Side-chain changes in a nanobody designed against LptC

The target is LptC, a periplasmic protein of the lipopolysaccharide export ABC transporter, from Betaproteobacteria: MKKLVWLAALVVLFYGHSRWMLSESRVLPWIEKHEQAVFEQKEGVCNHFTWDTKVSVRANHAKGEWQLDGDKAYMCDYIRAANATVRLLKPQIHTDTELVSLQRSGFPWMSAEVKVQQTTRFELPGRPTLTETGETTYVLRRTVKGMQIAEMTTRSEGNFPR

The starting binder is a nanobody of 123 residues: QLQLQESGPGLVKPSETLSLTCTVSGGSVSSEYNIWGWIRQPPGKGLEWIGHIFDGELTDYNPSLENRVTISVDTSKNQFSLKLSSVTAADTAVYYCAREEISPRFLFFRPVRGQGTLVTVSS

This is the structural model for those sequences.
């Protein structure tokens, strides 16, 4: 009887800790740090993706829609290729991220579905500001490597010049 | 529809300058926030980025090639070009021109690329 009570208490504590690690106060800063690591081309940013990551991006531009559907390898190559834009243009990039919804689920391997609304501004001296606004749904999973992205789905719109 | 077509000599002698032109149709080479680039693939190897030009002014080159590379734009012909000086056999590759796009959120896309042209460096 006392052993079963102790086991139940441990399970409850583990569950509570897991839910806390996937709270808004933990996931939003993590998302912002991940995105900053991409912009700064930090080592190990590719480790932020699970081995089975799925990515879907739909971005509407003045000239049409850009689409990306890929896996971890594709995203890692994509992030590496983006380095030229940052190095060449030296832009000021500002992202405002607001939580739309957070749904935590799963046991014992807890995941969080995090929906955010983001507005990103890309600025260069003497040129019009490029703005892209959209909604991103992240599925975050806690793993032995820390927090990782298992899914990323984005729909965005922007005022991109021709 | 935007289309890119490479043109230039298929054979270049060692120590000479490789010169390629990319003709843009279905769009303007002088559009704002467009990046026009050159990529190559040596036989049996992966793609190697050569360089690009932003808004006809700002160039950025692969550091391993930067002393030998010039990329420029000709707005009157709606073309952009690559010049690679002092070539050797190591410069034999399929050369591609490309249009790259900027996204504030995703930084950089590479959605459109030419068919490629083989350039052989041989005596």
């Amino acid at each position: 009887m006392k052993k079963l009570v102790w086991l139940a208490a441990l399970v409850v504590l583990f569950y509570g800790h897991s839910r806390w690690m996937l709270s808004e106060s933990r996931v939003l800063p993590w998302i912002e740090k991940h995105e900053q690591a991409v912009f700064e081309q930090k080592e190990g940013v590719c480790n932020h993706f699970t081995w089975d990551t799925k990515v879907s991006v739909r971005a509407n531009h003045a000239k049409g829609e850009w689409q990306l559907d890929g896996d971890k390898a594709y995203m890692c190559d994509y992030i590496r290729a983006a380095n030229a834009t940052v190095r060449l243009l030296k832009p000021q990039i500002h992202t405002d991220t607001e939580l739309v919804s957070l749904q935590r689920s799963g046991f014992p391997w807890m995941s969080a579905e995090v929906k955010v609304q983001q507005t990103t501004r890309f600025e260069l001296p003497g040129r019009p500001t490029l703005t892209e606004t959209g909604e991103t749904t992240y599925v975050l999973r806690r793993t032995v490597k820390g927090m990782q992205i298992a899914e990323m789905t984005t729909r965005s719109e922007g005022n991109f010049p021709r | 529809q935007l289309q890119l077509q490479e043109s230039g000599p298929g054979l270049v002698k060692p120590s000479e300058t490789l010169s390629l032109t990319c003709t843009v149709s279905g769009g303007s080479v002088s559009s704002e926030y467009n990046i026009w680039g050159w990529i190559r693939q040596p036989p049996g190897k992966g793609l190697e980025w050569i360089g690009h030009i932003f808004d006809g002014e700002l160039t950025d080159y692969n550091p391993s090639l930067e002393n030998r590379v010039t990329i420029s734009v000709d707005t009157s012909k709606n073309q952009f070009s690559l010049k690679l000086s002092s070539v050797t056999a190591a410069d034999t590759a399929v050369y591609y021109c490309a249009r790259e796009e900027i996204s504030p959120r995703f930084l950089f896309f590479r959605p459109v690329r030419g068919q490629g042209t083989l350039v052989t460096v041989s005596s």

The site combines a largely nonpolar helical stretch of the target, from Tyr78 to Leu89, with strands bearing Trp66, Phe122 and Glu132 and loops bearing Arg127 and Phe160. The nanobody meets it with its three complementarity-determining regions (CDRs). Residues are numbered sequentially along each chain, not by an antibody scheme. All structures and binding effects described here are predicted by computation, and none has been measured.

The starting design is the first running best, and each variant is made from and compared with the running best. With p.Tyr33Arg, in CDR1, predicted affinity falls. The tyrosine lies against target Leu124, Arg127, Leu130 and Pro161 and hydrogen-bonds to the backbone of Pro128. The variant has no reliable modelled pose, but losing a ring among nonpolar groups and adding positive charge near Arg127 are both plausible costs.

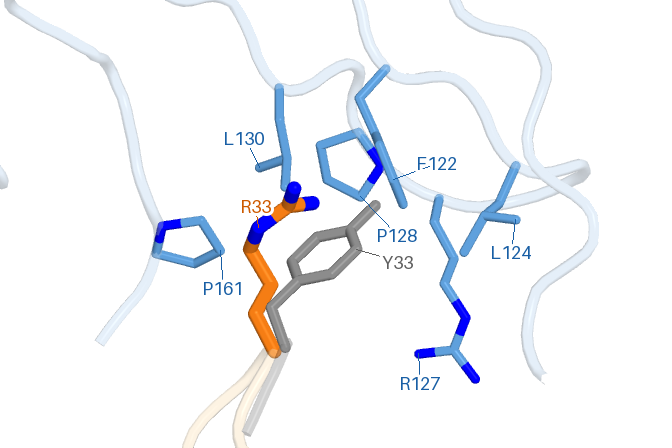
The p.Tyr33Arg variant laid onto the earlier pose, with the old side chain gray, the new one orange and target residues including Leu124, Arg127 and Leu130 blue. Dashes in these pictures mark polar contacts in a single prediction; the description keeps to bonds found in a majority of the models.

The CDR3 variant p.Pro104Glu ranks lower. Proline sits among target Thr120, Phe122, Leu130, Thr131, Glu132 and Phe160. No trustworthy placement emerges for the variant, whose carboxylate would probably be ill suited to aromatic neighbours and the like charge of Glu132.

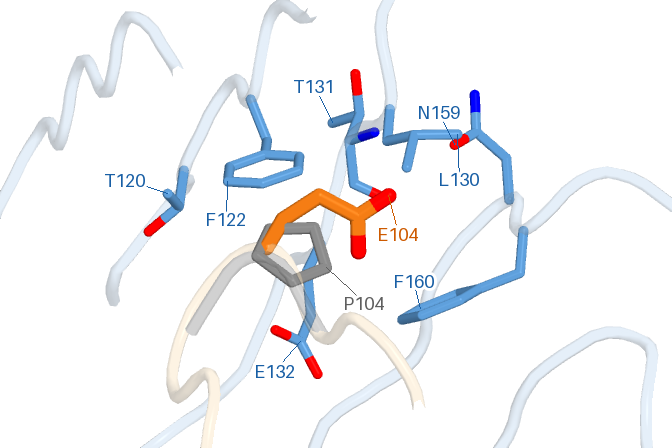
The p.Pro104Glu mutation beside target Phe122, Leu130, Glu132 and Phe160.

In CDR1, p.Ser31Tyr leaves predicted affinity about the same. Serine hydrogen-bonds to the backbone of target Arg162. Tyrosine keeps that bond, adds one to the backbone of Pro161, and rests against Lys63, Pro161 and Arg162. Extra contacts at the very end of the target chain may be worth little, and the mutation is not kept.

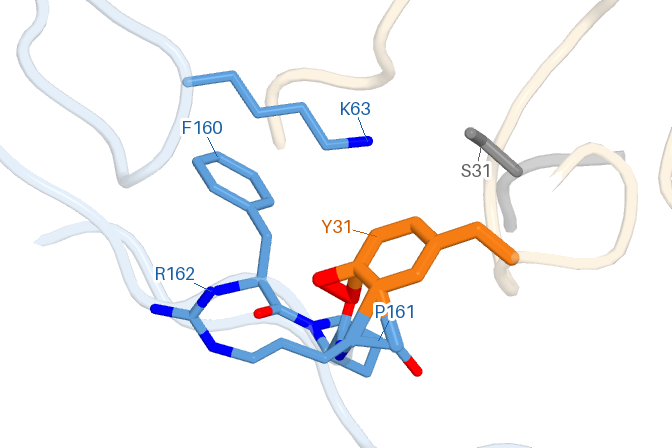
The p.Ser31Tyr mutation with target Lys63, Pro161 and Arg162.

The variant p.Pro104Tyr underperforms in silico. It replaces the compact proline, fitted against target Phe122, Leu130 and Phe160, with a much larger ring, and its own contacts cannot be assigned with confidence. Aromatic surroundings apparently do not guarantee room for another aromatic group.

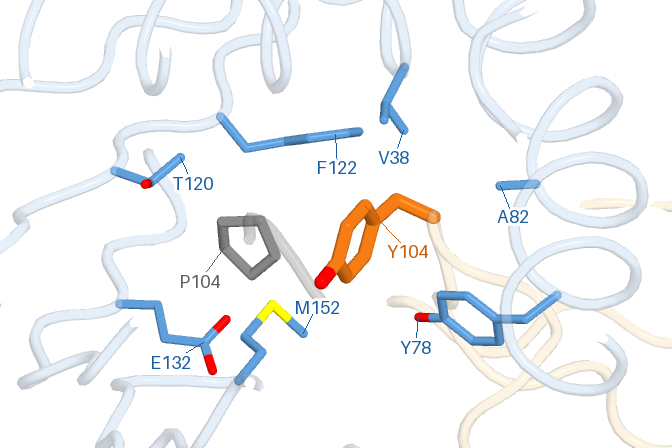
The p.Pro104Tyr variant laid onto the earlier pose, with target Tyr78, Phe122 and Glu132.

Predicted affinity is lower for p.Pro104Lys. Lysine could in principle pair with target Glu132, which the proline touches, but no dependable pose supports this. Since acidic, aromatic and basic replacements all lose ground, the likely advantage of proline is its small shape or its restraint of the loop backbone.

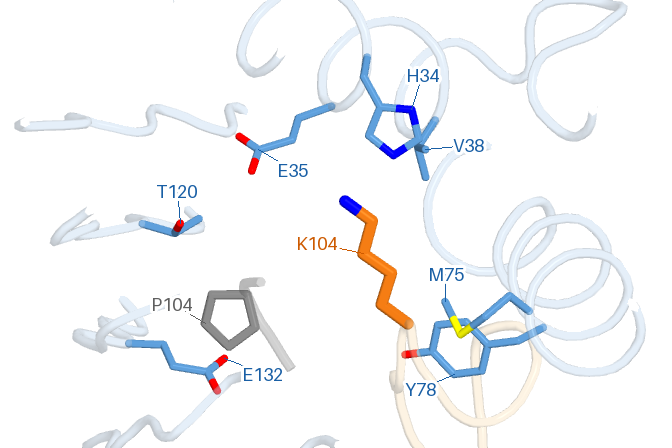
The p.Pro104Lys variant laid onto the earlier pose, with target Glu35, Tyr78 and Glu132.

One residue earlier in CDR3, p.Ser103Arg ranks about level with the running best. Serine hydrogen-bonds to target Glu132. Arginine forms a salt bridge with that glutamate, lies along it and Phe160, and bonds to the backbone of Asn60. Elsewhere, binder Leu107 gains a backbone hydrogen bond to target Tyr78, while binder Ile102 loses contact with target Leu89. Gains and losses seem to cancel, and serine stays.

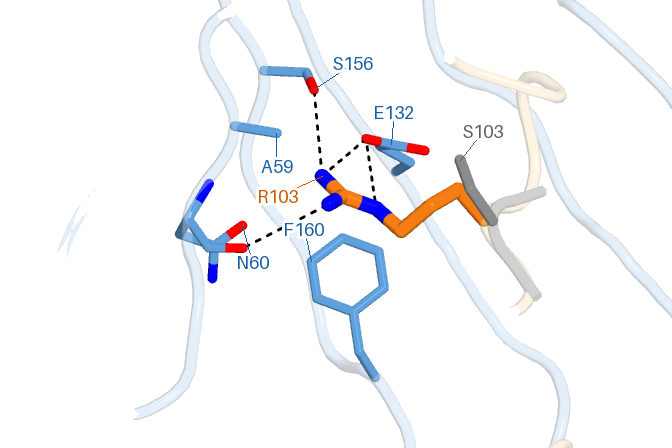
The p.Ser103Arg mutation near target Asn60, Glu132 and Phe160.

With p.Arg105Ser, predicted affinity falls. This CDR3 arginine forms a salt bridge with target Glu35, hydrogen-bonds to Gln118 and Thr136, and both touches Glu132 and bonds to it through the backbone. The variant cannot be placed reliably, but a short, uncharged serine is unlikely to span this polar network.

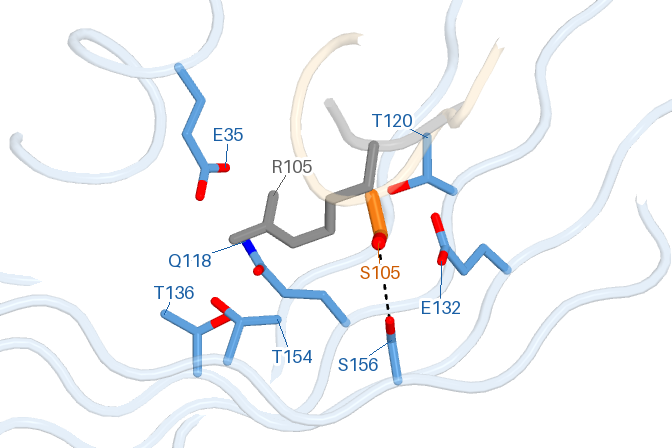
The p.Arg105Ser mutation among target Glu35, Gln118, Glu132 and Thr136.

Further along CDR3, p.Arg110Gly ranks higher and becomes the running best. The arginine has no persistent contact with the target, and glycine only grazes target Trp66. The gains lie elsewhere: binder Glu100 hydrogen-bonds to target Thr85, binder Phe109 reaches target Ala59, and binder Asp60 settles against target Arg87. The flexibility of glycine may let the loop seat itself differently.

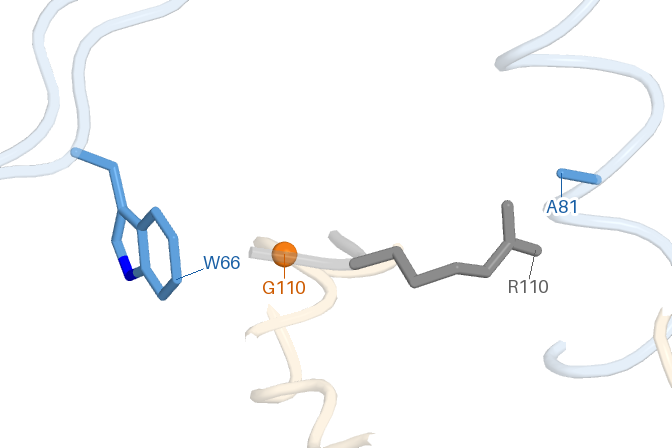
The p.Arg110Gly mutation with target Trp66 and Ala81.

On this Gly110 background, predicted affinity is far lower for p.Phe106Gly. The CDR3 phenylalanine contacts target Val57, Tyr78 and Thr154, bridging strands and helix, and its backbone hydrogen-bonds to Tyr78. The variant yields no convincing pose. Removing the ring presumably leaves a gap in the interface and loosens the loop as well.

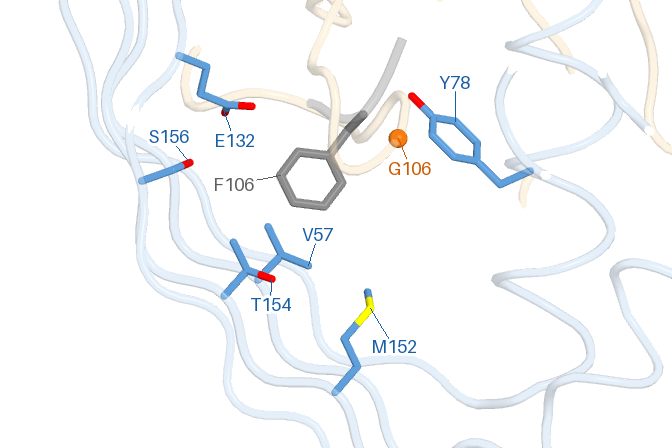
The p.Phe106Gly mutation beside target Val57, Tyr78 and Thr154.

The variant p.Ser103His ranks much lower. Histidine touches target Ala59, Glu132 and Phe160 but lacks the serine's hydrogen bond to Glu132. Binder Ile35, Arg105 and Phe106 gain packing against target Thr85, Gln118 and Met152, respectively, while binder Asp60 loses its packing against target Arg87. Size alone is an unlikely cause, because arginine is tolerated here. Serine and arginine both give Glu132 a polar partner, which may matter more than added contact.

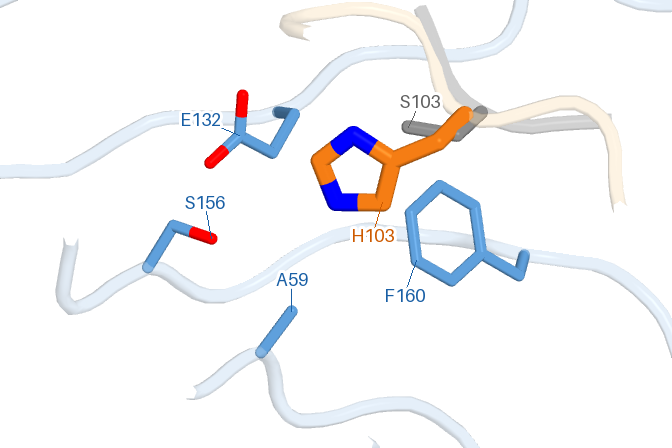
The p.Ser103His mutation near target Ala59, Glu132 and Phe160.

In CDR2, p.Phe54Tyr underperforms the running best in silico. In that design, phenylalanine nestles against target Leu88, Leu89, Leu124 and Arg127, of which tyrosine retains only Leu124. Packing between binder Asp60 and target Arg87 is also lost. The added hydroxyl is probably hard to bury among leucines and displaces the ring.

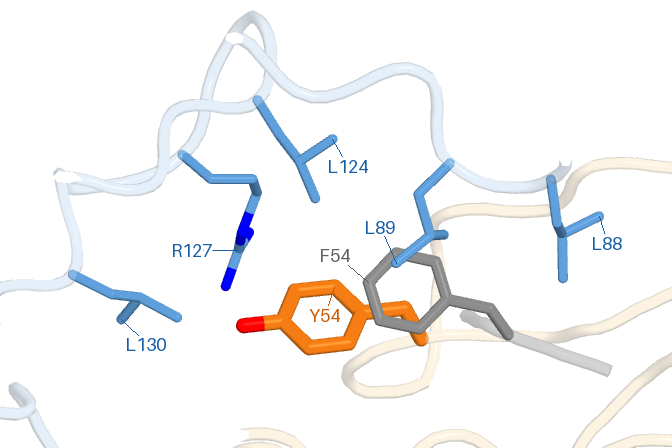
The p.Phe54Tyr mutation with target Leu88, Leu89, Leu124 and Arg127.

Predicted affinity falls sharply with p.Tyr33Lys. In the running best, the tyrosine leans on target Leu130 and Pro161, whereas the placement of the lysine variant is uncertain. Together with the arginine result, this suggests that a flexible, positively charged chain is a poor substitute for a ring on this nonpolar patch.

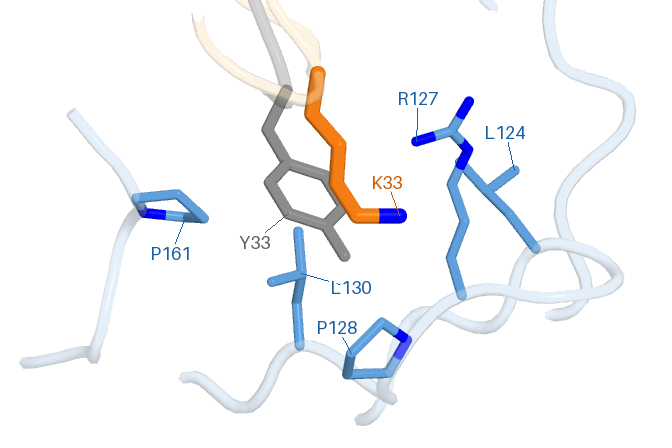
The p.Tyr33Lys variant laid onto the earlier pose, with target Arg127, Leu130 and Pro161.

For p.Phe109Ser, in CDR3, predicted affinity is lower. Phenylalanine covers target Ala59 and Trp66, while serine keeps the Trp66 contact, gives up Ala59 and hydrogen-bonds to His61. Binder Tyr33 regains its bond to the backbone of target Pro128, but binder Glu100 loses its bond to target Thr85. The new polar contacts apparently do not repay these losses and the missing ring.

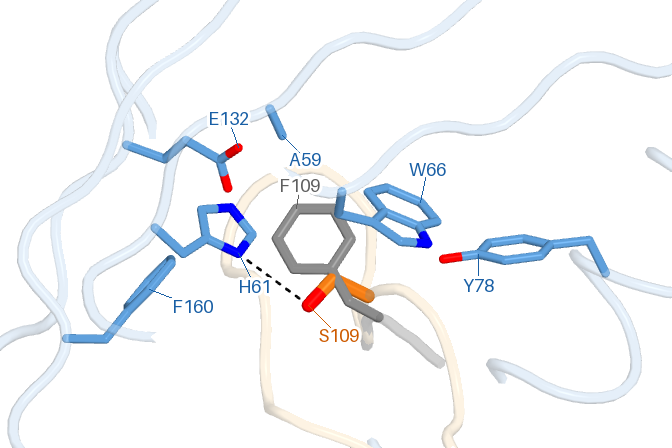
The p.Phe109Ser mutation beside target Ala59, His61 and Trp66.

The CDR3 charge reversal p.Glu100Arg outperforms the running best in silico. Glutamate hydrogen-bonds to target Thr85, and arginine bonds both to Thr85 and to the backbone of Ala81. Arginine is longer and can donate a hydrogen bond to a backbone carbonyl, as a carboxylate cannot, which probably suits it to this helix. The mutation is carried forward alongside Gly110.

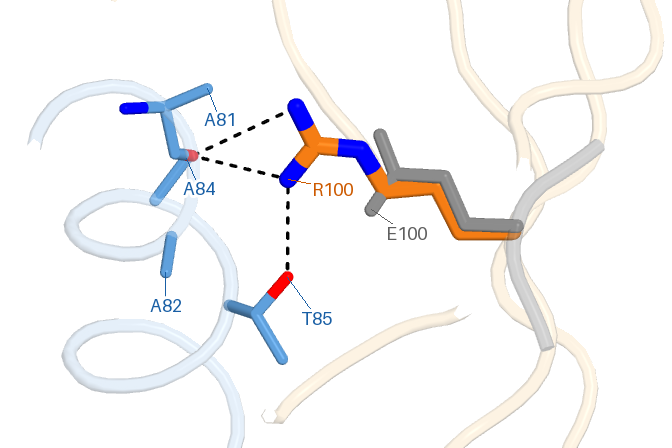
The p.Glu100Arg mutation with target Ala81, Ala82, Ala84 and Thr85.

With Arg100 in place, predicted affinity rises for the reversion p.Gly110Arg, which becomes the running best. Where glycine only brushes target Trp66, arginine now lies against it and hydrogen-bonds to the backbone of Lys63. Binder His52 also picks up contacts with target Ala84 and Leu88. Arg110 had no steady partner in the starting design, so its value appears to depend on residue 100, perhaps through the way the loop sits.

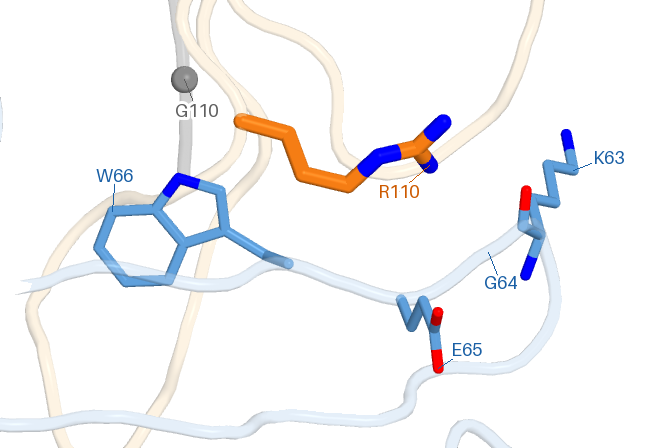
The p.Gly110Arg mutation near target Lys63, Gly64, Glu65 and Trp66.

The CDR3 variant p.Leu107Val ranks far lower. Leucine contacts target Phe39, Ala82 and Val86, and valine keeps these and adds Thr85, so the local contacts do not explain the result. Further away, binder Tyr33 gains a bond to the backbone of target Pro128, but binder Ile35 parts from target Leu89, and binder Trp49 and His52 part from target Ala84. The shorter, β-branched side chain may shift the nanobody on the helix, and leucine is retained.

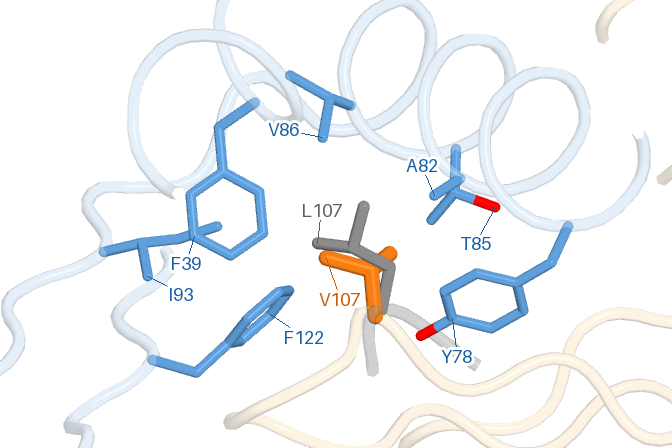
The p.Leu107Val mutation among target Phe39, Ala82, Thr85 and Val86.

The best design overall is the one carrying Arg100 and the restored Arg110: QLQLQESGPGLVKPSETLSLTCTVSGGSVSSEYNIWGWIRQPPGKGLEWIGHIFDGELTDYNPSLENRVTISVDTSKNQFSLKLSSVTAADTAVYYCARREISPRFLFFRPVRGQGTLVTVSS

Because the changes at position 110 cancel, it differs from the start only by p.Glu100Arg. Its predicted affinity is far higher than that of the start, although confidence in the modelled interface is only moderate.

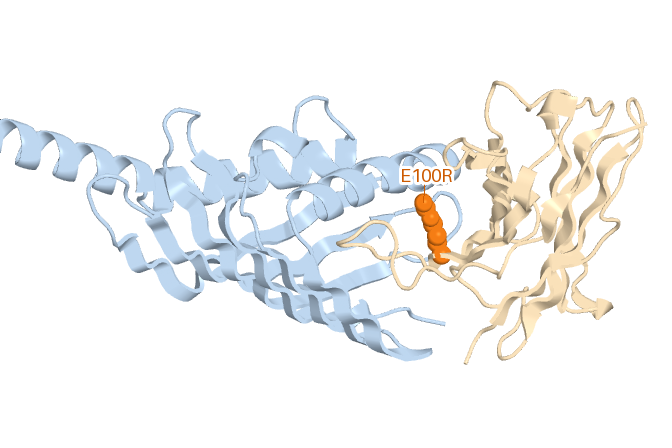
The whole final complex, with the target pale blue, the binder pale orange and the side chain changed by p.Glu100Arg as orange spheres.

For this target, the predictions favor an interface carried mainly by CDR3. Its nonpolar core has a compact proline at binder position 104 against target Phe122 and Leu130, phenylalanines at 106 and 109 against target Tyr78 and Trp66, respectively, and leucine at 107 against target Phe39 and Val86. Around it, they favor arginine at 100 for target Ala81 and Thr85, serine or arginine at 103 for target Glu132, and arginine at 105 for target Gln118 and Thr136. Position 110 does better as arginine when 100 is arginine, and as glycine when 100 is glutamate. Outside CDR3, binder Tyr33 and Phe54 supply rings for the target's leucine-rich surface.

The predictions disfavor positive charge at binder position 33, a ring hydroxyl at 54, histidine at 103, charged or bulky residues at 104, and smaller side chains at 105, 106, 107 and 109. Additional contacts alone, as with tyrosine at 31, need not raise predicted affinity.